# Designing a nanobody against the kinase RsbW

The target was the serine-protein kinase RsbW from an unclassified Syntrophorhabdus, possibly just one domain of it.

Target sequence: MAENIHTLLSMELPAVLESLPAFSARITGCAKEAGFGERKLGAMELAVEEAIVNIVKYSSSSPDSVITATCGTDGSGAFYITIIDSGPPFDPLERDTPDTRAGIDDRPVGGLGIFFIKEMTDGVTYNREAGKNILTIKMKKQ

Starting nanobody, numbered sequentially along the chain: QVQLVESGGGLVQAGGSLRLSCAASGSISSDALGGWYRQAPGKQRELVAAIARPGLIGYADSVKGRFTLSRDNAKNTVYLQMNSLKPEDTAVYYCNVFQGDLYWGQGTQVTVSS

Predicted structure:
């Protein structure tokens, strides 16, 4: 039973931090048009930022690398953001689960950011397919 | 609606300490996600510390062992104790809180002179 997602935006930019404002503006613009309120847009923006920062820091070593982002909605009105890079396999969800025994010292900056993504969104999944890392972020409406 | 106000910033010599406070005007759930970001001029903001449900606290490597995050739910306040400060810690520090919605403070300047 495949889920039907209506794609609203697809964009590709260099895998560098300088691309982040454009990713953020375009993705939040799509979510705003889909009816998401300002504070949900803020959470999406921060989640996208942490995801892009991870890719730039951990998966990309070349200015020729690109990040592809898509966003869309499903039949329930939930918003999906997919962020794709062609770097080496990197599943941020497996590396960085905080716990009390891990304490202060066990998490890299990127791992702390993924913790934020998980806590601020309604779902995040990772898939490796056809040489690409695919991170999918879900936000429910209200 | 929640409003956040940071305080405790200022000018300090390297090796010194500051305690930042992030006070909320509305109710903050004991399991709301709280965080501190910092941004130096011309740099990407970075997450330096986060606290979620009881006992779940994380720090960026650059501040590990020097910064301590804590929460006082009775006062609706999150604290960032900053010890052994370095010039590279100079930035505007922002707190945020997520509990269904994401809220940001206006920021407080921390300047560490050598």
């Amino acid at each position: 039973m495949a889920e039907n997602i209506h794609t609203l935006l697809s964009m590709e930019l260099p895998a560098v931090l300088e691309s982040l404002p454009a990713f953020s503006a375009r993705i939040t613009g799509c979510a705003k048009e889909a009816g998401f309120g300002e504070r949900k847009l803020g959470a999406m923006e921060l989640a996208v930022e942490e995801a892009i920062v991870n890719i730039v820091k951990y998966s990309s070593s070349s200015p020729d690398s690109v990040i592809t982002a898509t966003c869309g909605t499903d039949g329930s009105g939930a918003f999906y953001i997919t962020i794709i890079d062609s770097g080496p396999p990197f599943d941020p969800l497996e590396r960085d689960t905080p716990d009390t025994r891990a304490g202060i010292d066990d998490r890299p900056v990127g791992g702390l950011g993924i913790f934020f993504i998980k806590e601020m969104t309604d779902g995040v999944t990772y898939n490796r397919e056809a040489g690409k890392n695919i991170l999918t972020i879900k936000m429910k409406k209200q | 609606q929640v409003q956040l106000v940071e305080s405790g910033g200022g000018l300090v010599q390297a090796g010194g300490s500051l305690r930042l406070s992030c006070a909320a005007s509305g109710s903050i759930s004991s399991d709301a996600l709280g965080g501190w970001y910092r941004q130096a001029p011309g740099k990407q903001r970075e997450l330096v510390a986060a606290i979620a449900r009881p006992g779940l606290i994380g720090y960026a490597d650059s501040v590990k062992g020097r910064f301590t995050l804590s929460r006082d739910n009775a006062k609706n306040t999150v604290y960032l104790q900053m010890n052994s400060l370095k010039p590279e810690d100079t930035a505007v520090y922002y707190c945020n809180v997520f509990q269904g919605d994401l809220y940001w403070g206006q920021g407080t300047q921390v300047t560490v002179s050598s």

All structures and outcomes here came from computational prediction and may not reflect real binding.

## The CDR loops and the target's helices

The first mutant carried Leu102→Ile in the binder's CDR3, where leucine had rested against the target's Ala43 and Leu46. The binder was predicted to end up binding worse. It could not be placed reliably on the target, perhaps because isoleucine, branching nearer the backbone, fitted this helical surface poorly.

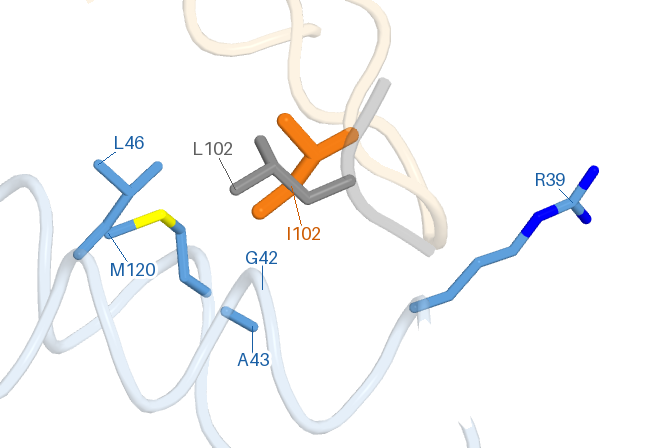
Leu102→Ile near the target's Ala43 and Leu46, with the old side chain gray, the new one orange and target residues blue. Only one of the repeated predictions is pictured each time, with dashes for its possible hydrogen bonds; the text counts only contacts that most of the models share.

The next mutant combined Ala50→Phe and Arg53→Lys in CDR2 with Asp101→Glu in CDR3. Ala50 had touched the target's Phe115 and Phe116, Asp101 had touched its Arg39, and Arg53 had no stable partner. Binding probably persisted unchanged, so the parent sequence stayed. Phe50 kept the same partners, Lys53 grazed Glu119, and Glu101 formed a salt bridge with Arg39. Any gain may have been offset elsewhere, as the binder's Leu33 left Phe115 and its Tyr37 lost a hydrogen bond to Glu50.

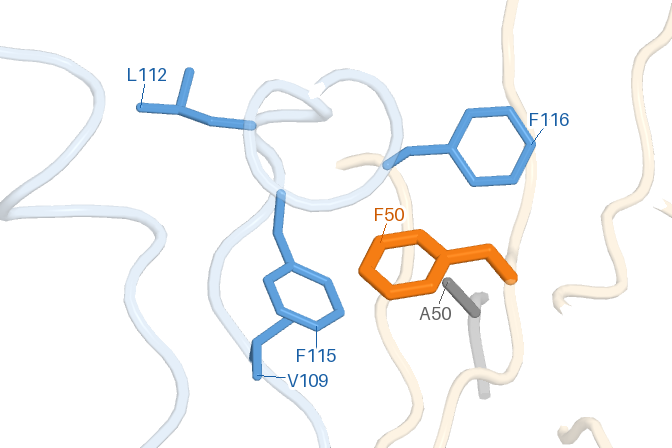
Ala50→Phe beside the target's Leu112, Phe115 and Phe116.

Phe98→Leu replaced a CDR3 ring that lay against the target's Glu119 and Met120. Predicted affinity turned out lower, and the binder's position became uncertain. Leucine is also hydrophobic, so the ring's size or flat shape probably mattered.

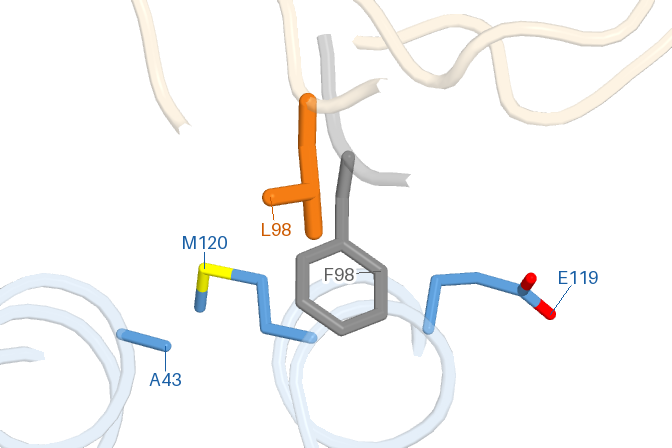
Phe98→Leu near the target's Ala43, Glu119 and Met120.

Gly34→Ser in CDR1 was then combined with Arg53→Lys and Asp101→Glu. Gly34 had grazed the target's Phe116, Arg53 had been free, and Asp101 had touched Arg39. The binder was predicted to bind better, and this mutant became the parent sequence. Ser34 and Lys53 made no lasting contact, while Glu101 bridged to Arg39 and the binder's Tyr103 moved off it. Glutamate's longer reach may have helped, but the same bridge had appeared earlier without a net gain, so no single swap earned the credit.

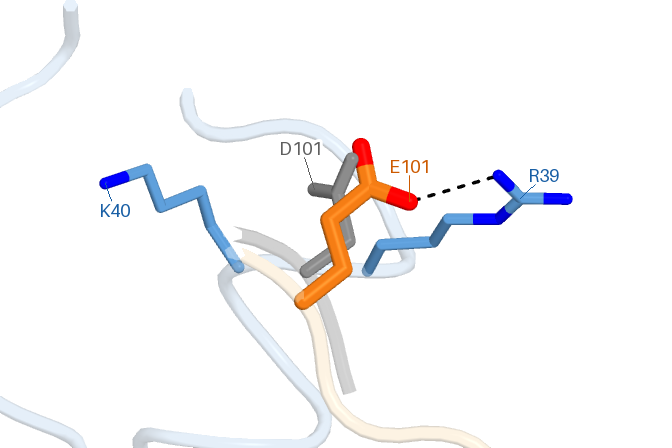
Asp101→Glu beside the target's Arg39 and Lys40.

## The surface around Phe116 and Met120

Leu33→Asp changed a CDR1 residue nestled against the target's Phe115, Phe116 and Glu119. Binding probably deteriorated sharply, and no dependable complex emerged. A carboxylate here would have to shed water beside aromatic rings while facing another negative charge.

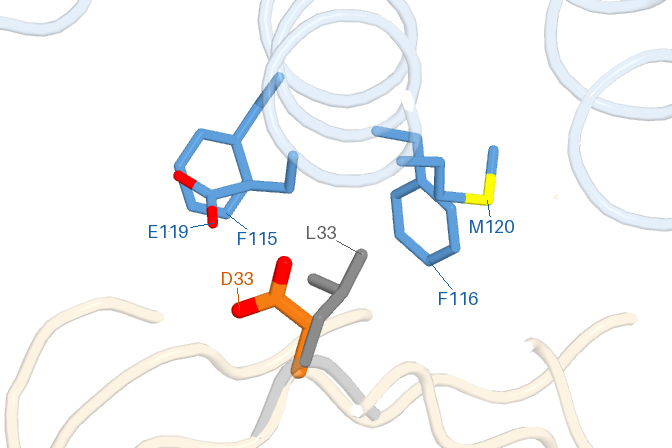
Leu33→Asp laid onto the parent's pose, with the target's Phe115, Phe116 and Glu119.

Ile57→Glu came together with Phe98→Ile. Ile57 had only brushed the target's Arg107, whereas Phe98 had covered Glu119 and Met120. Predicted affinity turned out much lower, with no trustworthy binding geometry. Losing the ring again was a plausible cause, although Glu57 may have contributed.

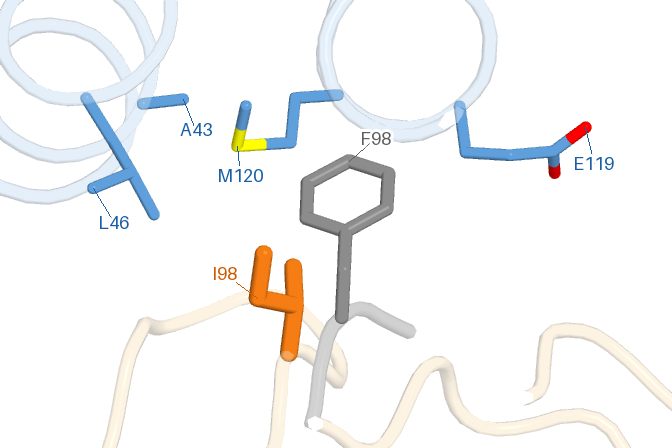
Phe98→Ile near the target's Leu46, Glu119 and Met120.

Another mutant joined Leu33→Gly, Ile57→Trp and Leu102→Arg. Leu33 had contacted the target's Phe115, Phe116 and Glu119, Ile57 had skimmed Arg107, and Leu102 now lay on Leu46 and Met120. The binder was expected to bind far worse, and its placement was unresolved. Removing one leucine's side chain and putting a charge in place of the other could each have spoiled the hydrophobic fit.

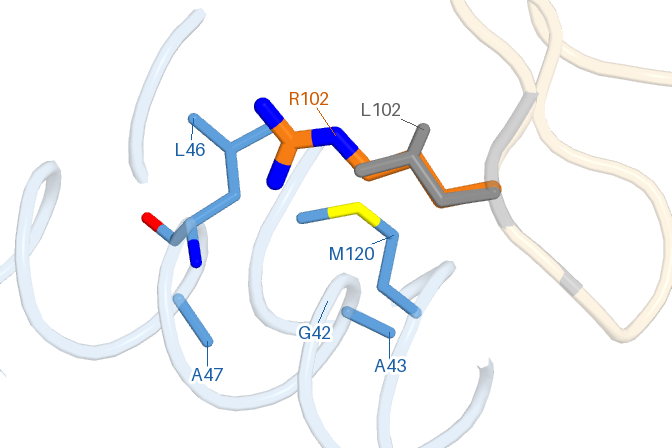
Leu102→Arg laid onto the parent's pose, with the target's Ala43, Leu46 and Met120.

Gly35→Asn and Phe98→Glu altered a glycine just touching the target's Phe116 and the ring on Glu119 and Met120. Binding probably deteriorated severely, with no clear docking arrangement. Glu98 may have been repelled by Glu119, and Asn35 may have lacked room.

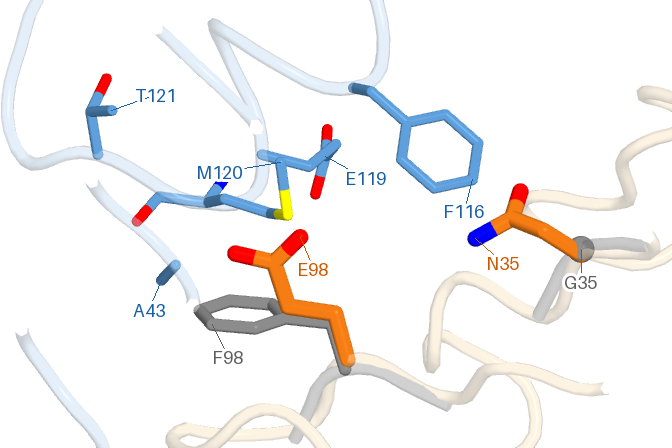
Phe98→Glu and Gly35→Asn laid onto the parent's pose, near the target's Phe116, Glu119 and Met120.

Ala50→Phe returned, this time with Ala52→Gly. In the parent sequence, Ala50 touched the target's Leu112 and Phe116, and Ala52 touched Phe115. Predicted affinity turned out higher, and both swaps were carried forward.

Phe50 spanned all three of those target residues, while Gly52 lost contact. The binder shifted, bringing its Leu33 onto Met120, Gln44 onto Val53 and Leu56 onto Glu119, while its Phe98 left Glu119 and Leu102 left Met120. Since the earlier Phe50 mutant had brought no gain, glycine may have made room for the ring, though other positions also differed.

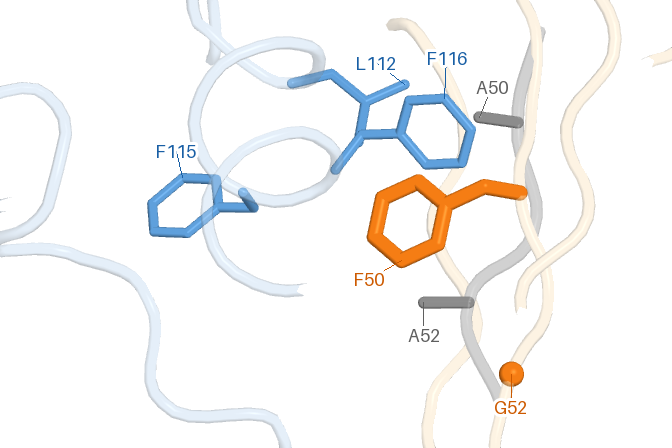
Ala50→Phe and Ala52→Gly against the target's Leu112, Phe115 and Phe116.

## CDR1 and CDR3, from Phe116 to Arg39

Ser34→Asp and Leu102→Gly replaced a serine grazing the target's Phe116 and the leucine on its Leu46. The binder was predicted to end up binding far worse and had no well-defined position. Glycine would have left Leu46 less covered, and aspartate would have brought charge near an aromatic ring. Either could have been responsible.

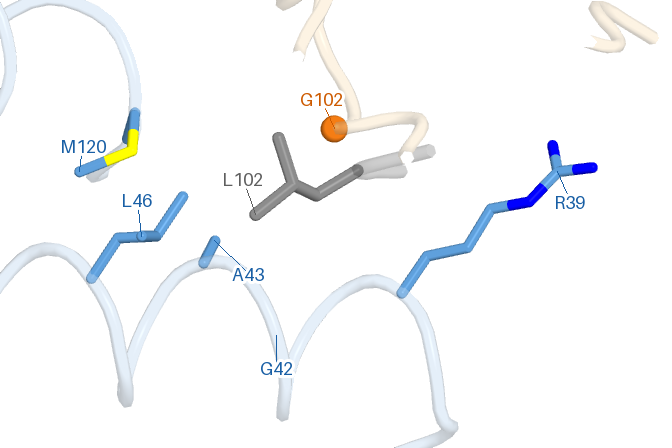
Leu102→Gly near the target's Ala43, Leu46 and Met120.

Leu102→Tyr was paired with Tyr103→Pro. Leu102 had rested on the target's Leu46, and Tyr103 was by now back against Arg39. Binding probably deteriorated greatly, and the modelled complex was unreliable. Tyrosine may have been too bulky, or proline may have distorted the end of CDR3.

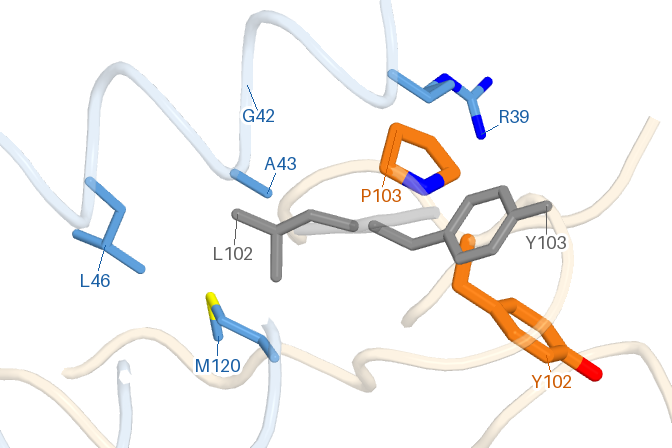
Leu102→Tyr and Tyr103→Pro laid onto the parent's pose, with the target's Arg39 and Leu46.

Gly35→Met put a long side chain where glycine had lightly touched the target's Phe116. Predicted affinity turned out much lower. Met35 reached Phe116 and Met120, but the binder moved. Its Phe98 and Leu102 gained Ala43 and Gly42 respectively, while its Gln44 lost Val53 and Asn96 lost Phe116. Methionine seemed to act as a wedge, making contacts at the expense of the overall fit.

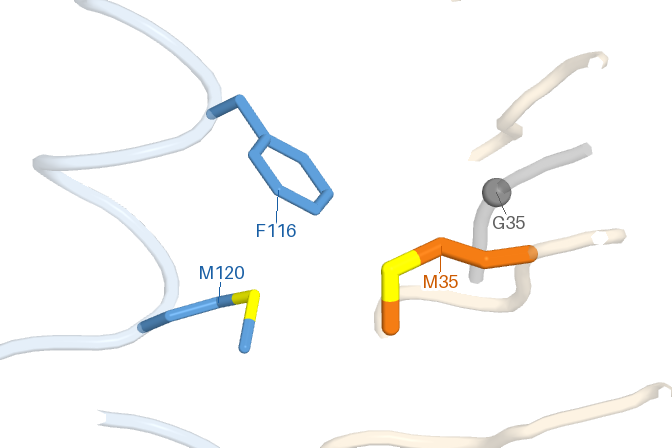
Gly35→Met beside the target's Phe116 and Met120.

Gly35→Ala came with Tyr59→Phe in CDR2. The old residues had skimmed the target's Phe116 and Leu112, respectively. The binder was expected to bind worse. Phe59 still only skimmed Leu112, while Ala35 pressed on Phe116 and the binder's Asn96 again lost that contact. Even a methyl group may have crowded position 35, although the missing tyrosine hydroxyl could also have mattered.

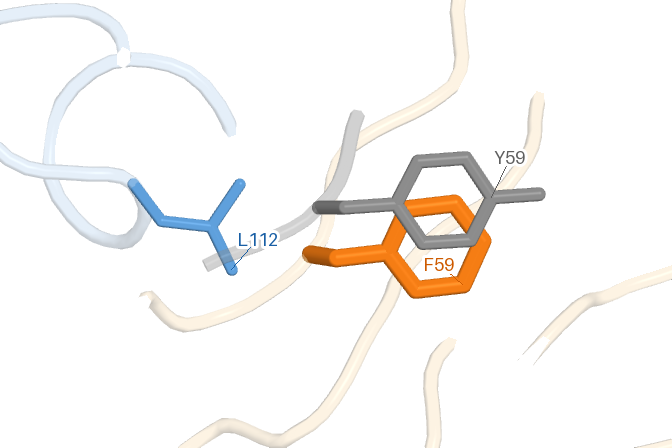
Tyr59→Phe near the target's Leu112.

Tyr103→Lys removed the ring lying against the target's Arg39. Binding probably improved, and this mutant became the parent sequence. Lys103 found no lasting partner, but the binder's neighboring Leu102 gained contact with Gly42 and Met120. The benefit therefore seemed indirect, with a flexible, water-loving side chain perhaps letting CDR3 settle closer.

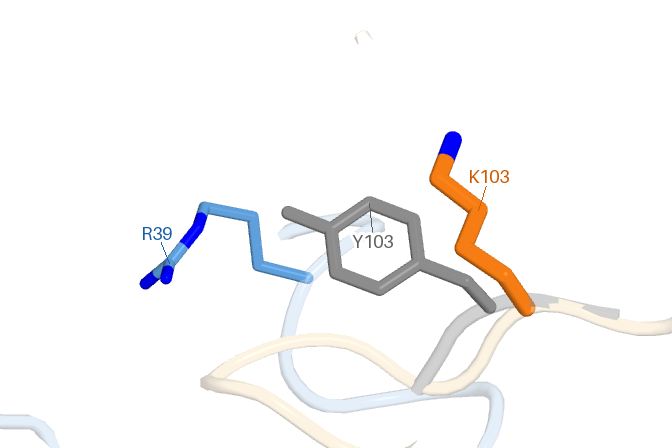
Tyr103→Lys near the target's Arg39.

## CDR2 beside Glu119

Ser29→Thr, Leu56→Lys and Gly58→Asn were made together. Ser29 had no stable contact, Leu56 leaned on the target's Glu119, and Gly58 brushed its Leu112. Predicted affinity turned out much lower. The binder docked differently, with Lys56 forming a salt bridge to Glu119, Asn58 against Phe115 and Thr29 still free. A side chain at position 58 may have forced the rearrangement, but this mutant could not separate the swaps.

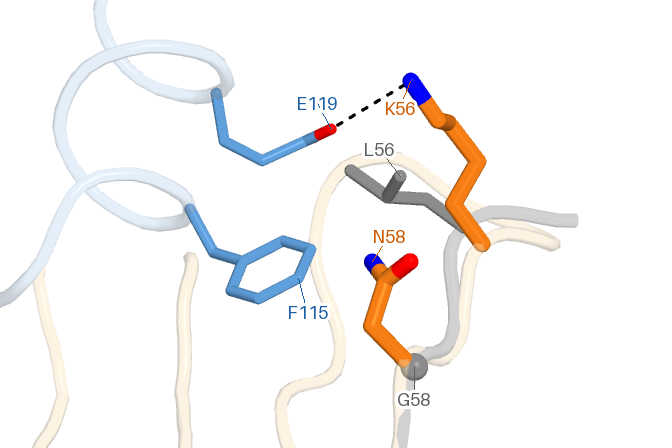
Leu56→Lys and Gly58→Asn near the target's Phe115 and Glu119, with the old binder laid onto the new pose.

Leu56→Lys was next paired with Ile57→Thr. Leu56 had touched the target's Glu119, while Ile57 no longer had a steady partner. The binder was predicted to bind about as well as before, and the parent sequence was retained. Lys56 again bridged to Glu119, and Thr57 stayed clear of the target. Lysine thus seemed an unlikely main cause of the preceding loss.

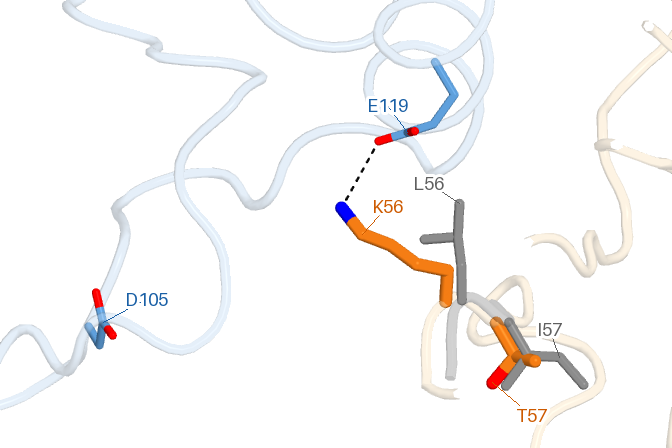
Leu56→Lys and Ile57→Thr near the target's Asp105 and Glu119.

Ala32→Tyr in CDR1 also accompanied Leu56→Lys. Ala32 had made no regular contact, and Leu56 had rested on the target's Glu119. Binding probably persisted unchanged, and neither swap was kept. Tyr32 found no partner, and Lys56 formed the same salt bridge. The cost of stripping water from both charges may have cancelled their attraction.

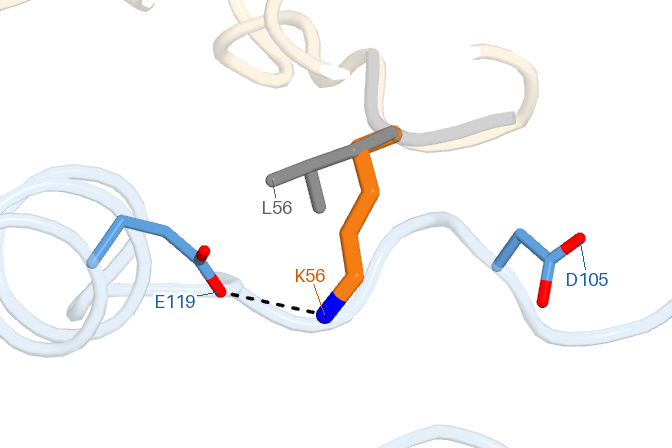
Leu56→Lys near the target's Asp105 and Glu119.

## The whole interface

The best design was the Tyr103→Lys mutant, which also carried Gly34→Ser, Ala50→Phe, Ala52→Gly, Arg53→Lys and Asp101→Glu. It was predicted to bind far better than the starting nanobody, through a confidently modelled interface.

Final sequence: QVQLVESGGGLVQAGGSLRLSCAASGSISSDALSGWYRQAPGKQRELVAFIGKPGLIGYADSVKGRFTLSRDNAKNTVYLQMNSLKPEDTAVYYCNVFQGELKWGQGTQVTVSS

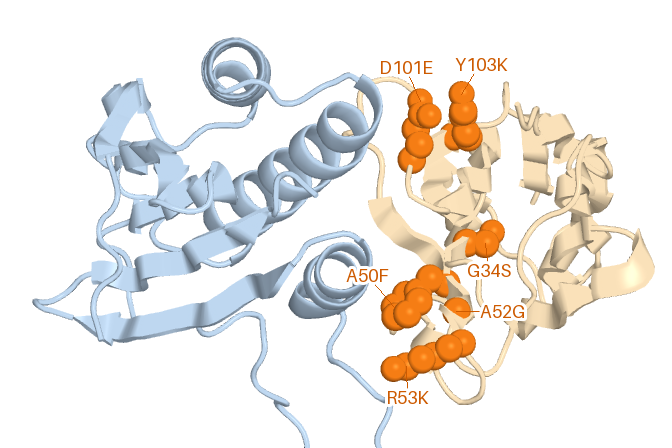
The final complex, with the target pale blue, the binder pale orange and side chains differing from the start as orange spheres.

The predictions favored close hydrophobic cover of the target's Leu46, Leu112, Phe115, Phe116 and Met120. On the binder, this meant leucine at 33 and 102, phenylalanine at 98, and phenylalanine at 50 paired with glycine at 52. Glycine was also preferred at 35, and possibly at 58.

The binder's framework supplied further contacts, although no swap tested them. Leu47 and Trp104 extended the hydrophobic cover, Tyr37 hydrogen-bonded to the target's Glu50, Gln44 and Arg45 engaged its Glu49, and Asp61 hydrogen-bonded to the backbone of its Val109.

Near the target's Arg39, the predictions favored lysine over tyrosine at binder position 103 and accommodated glutamate at 101. A salt bridge from position 56 to the target's Glu119 offered no evident advantage. They argued against charge at binder positions 33, 98 and 102, against even conservative replacements of Phe98 or Leu102, and against added bulk at 35.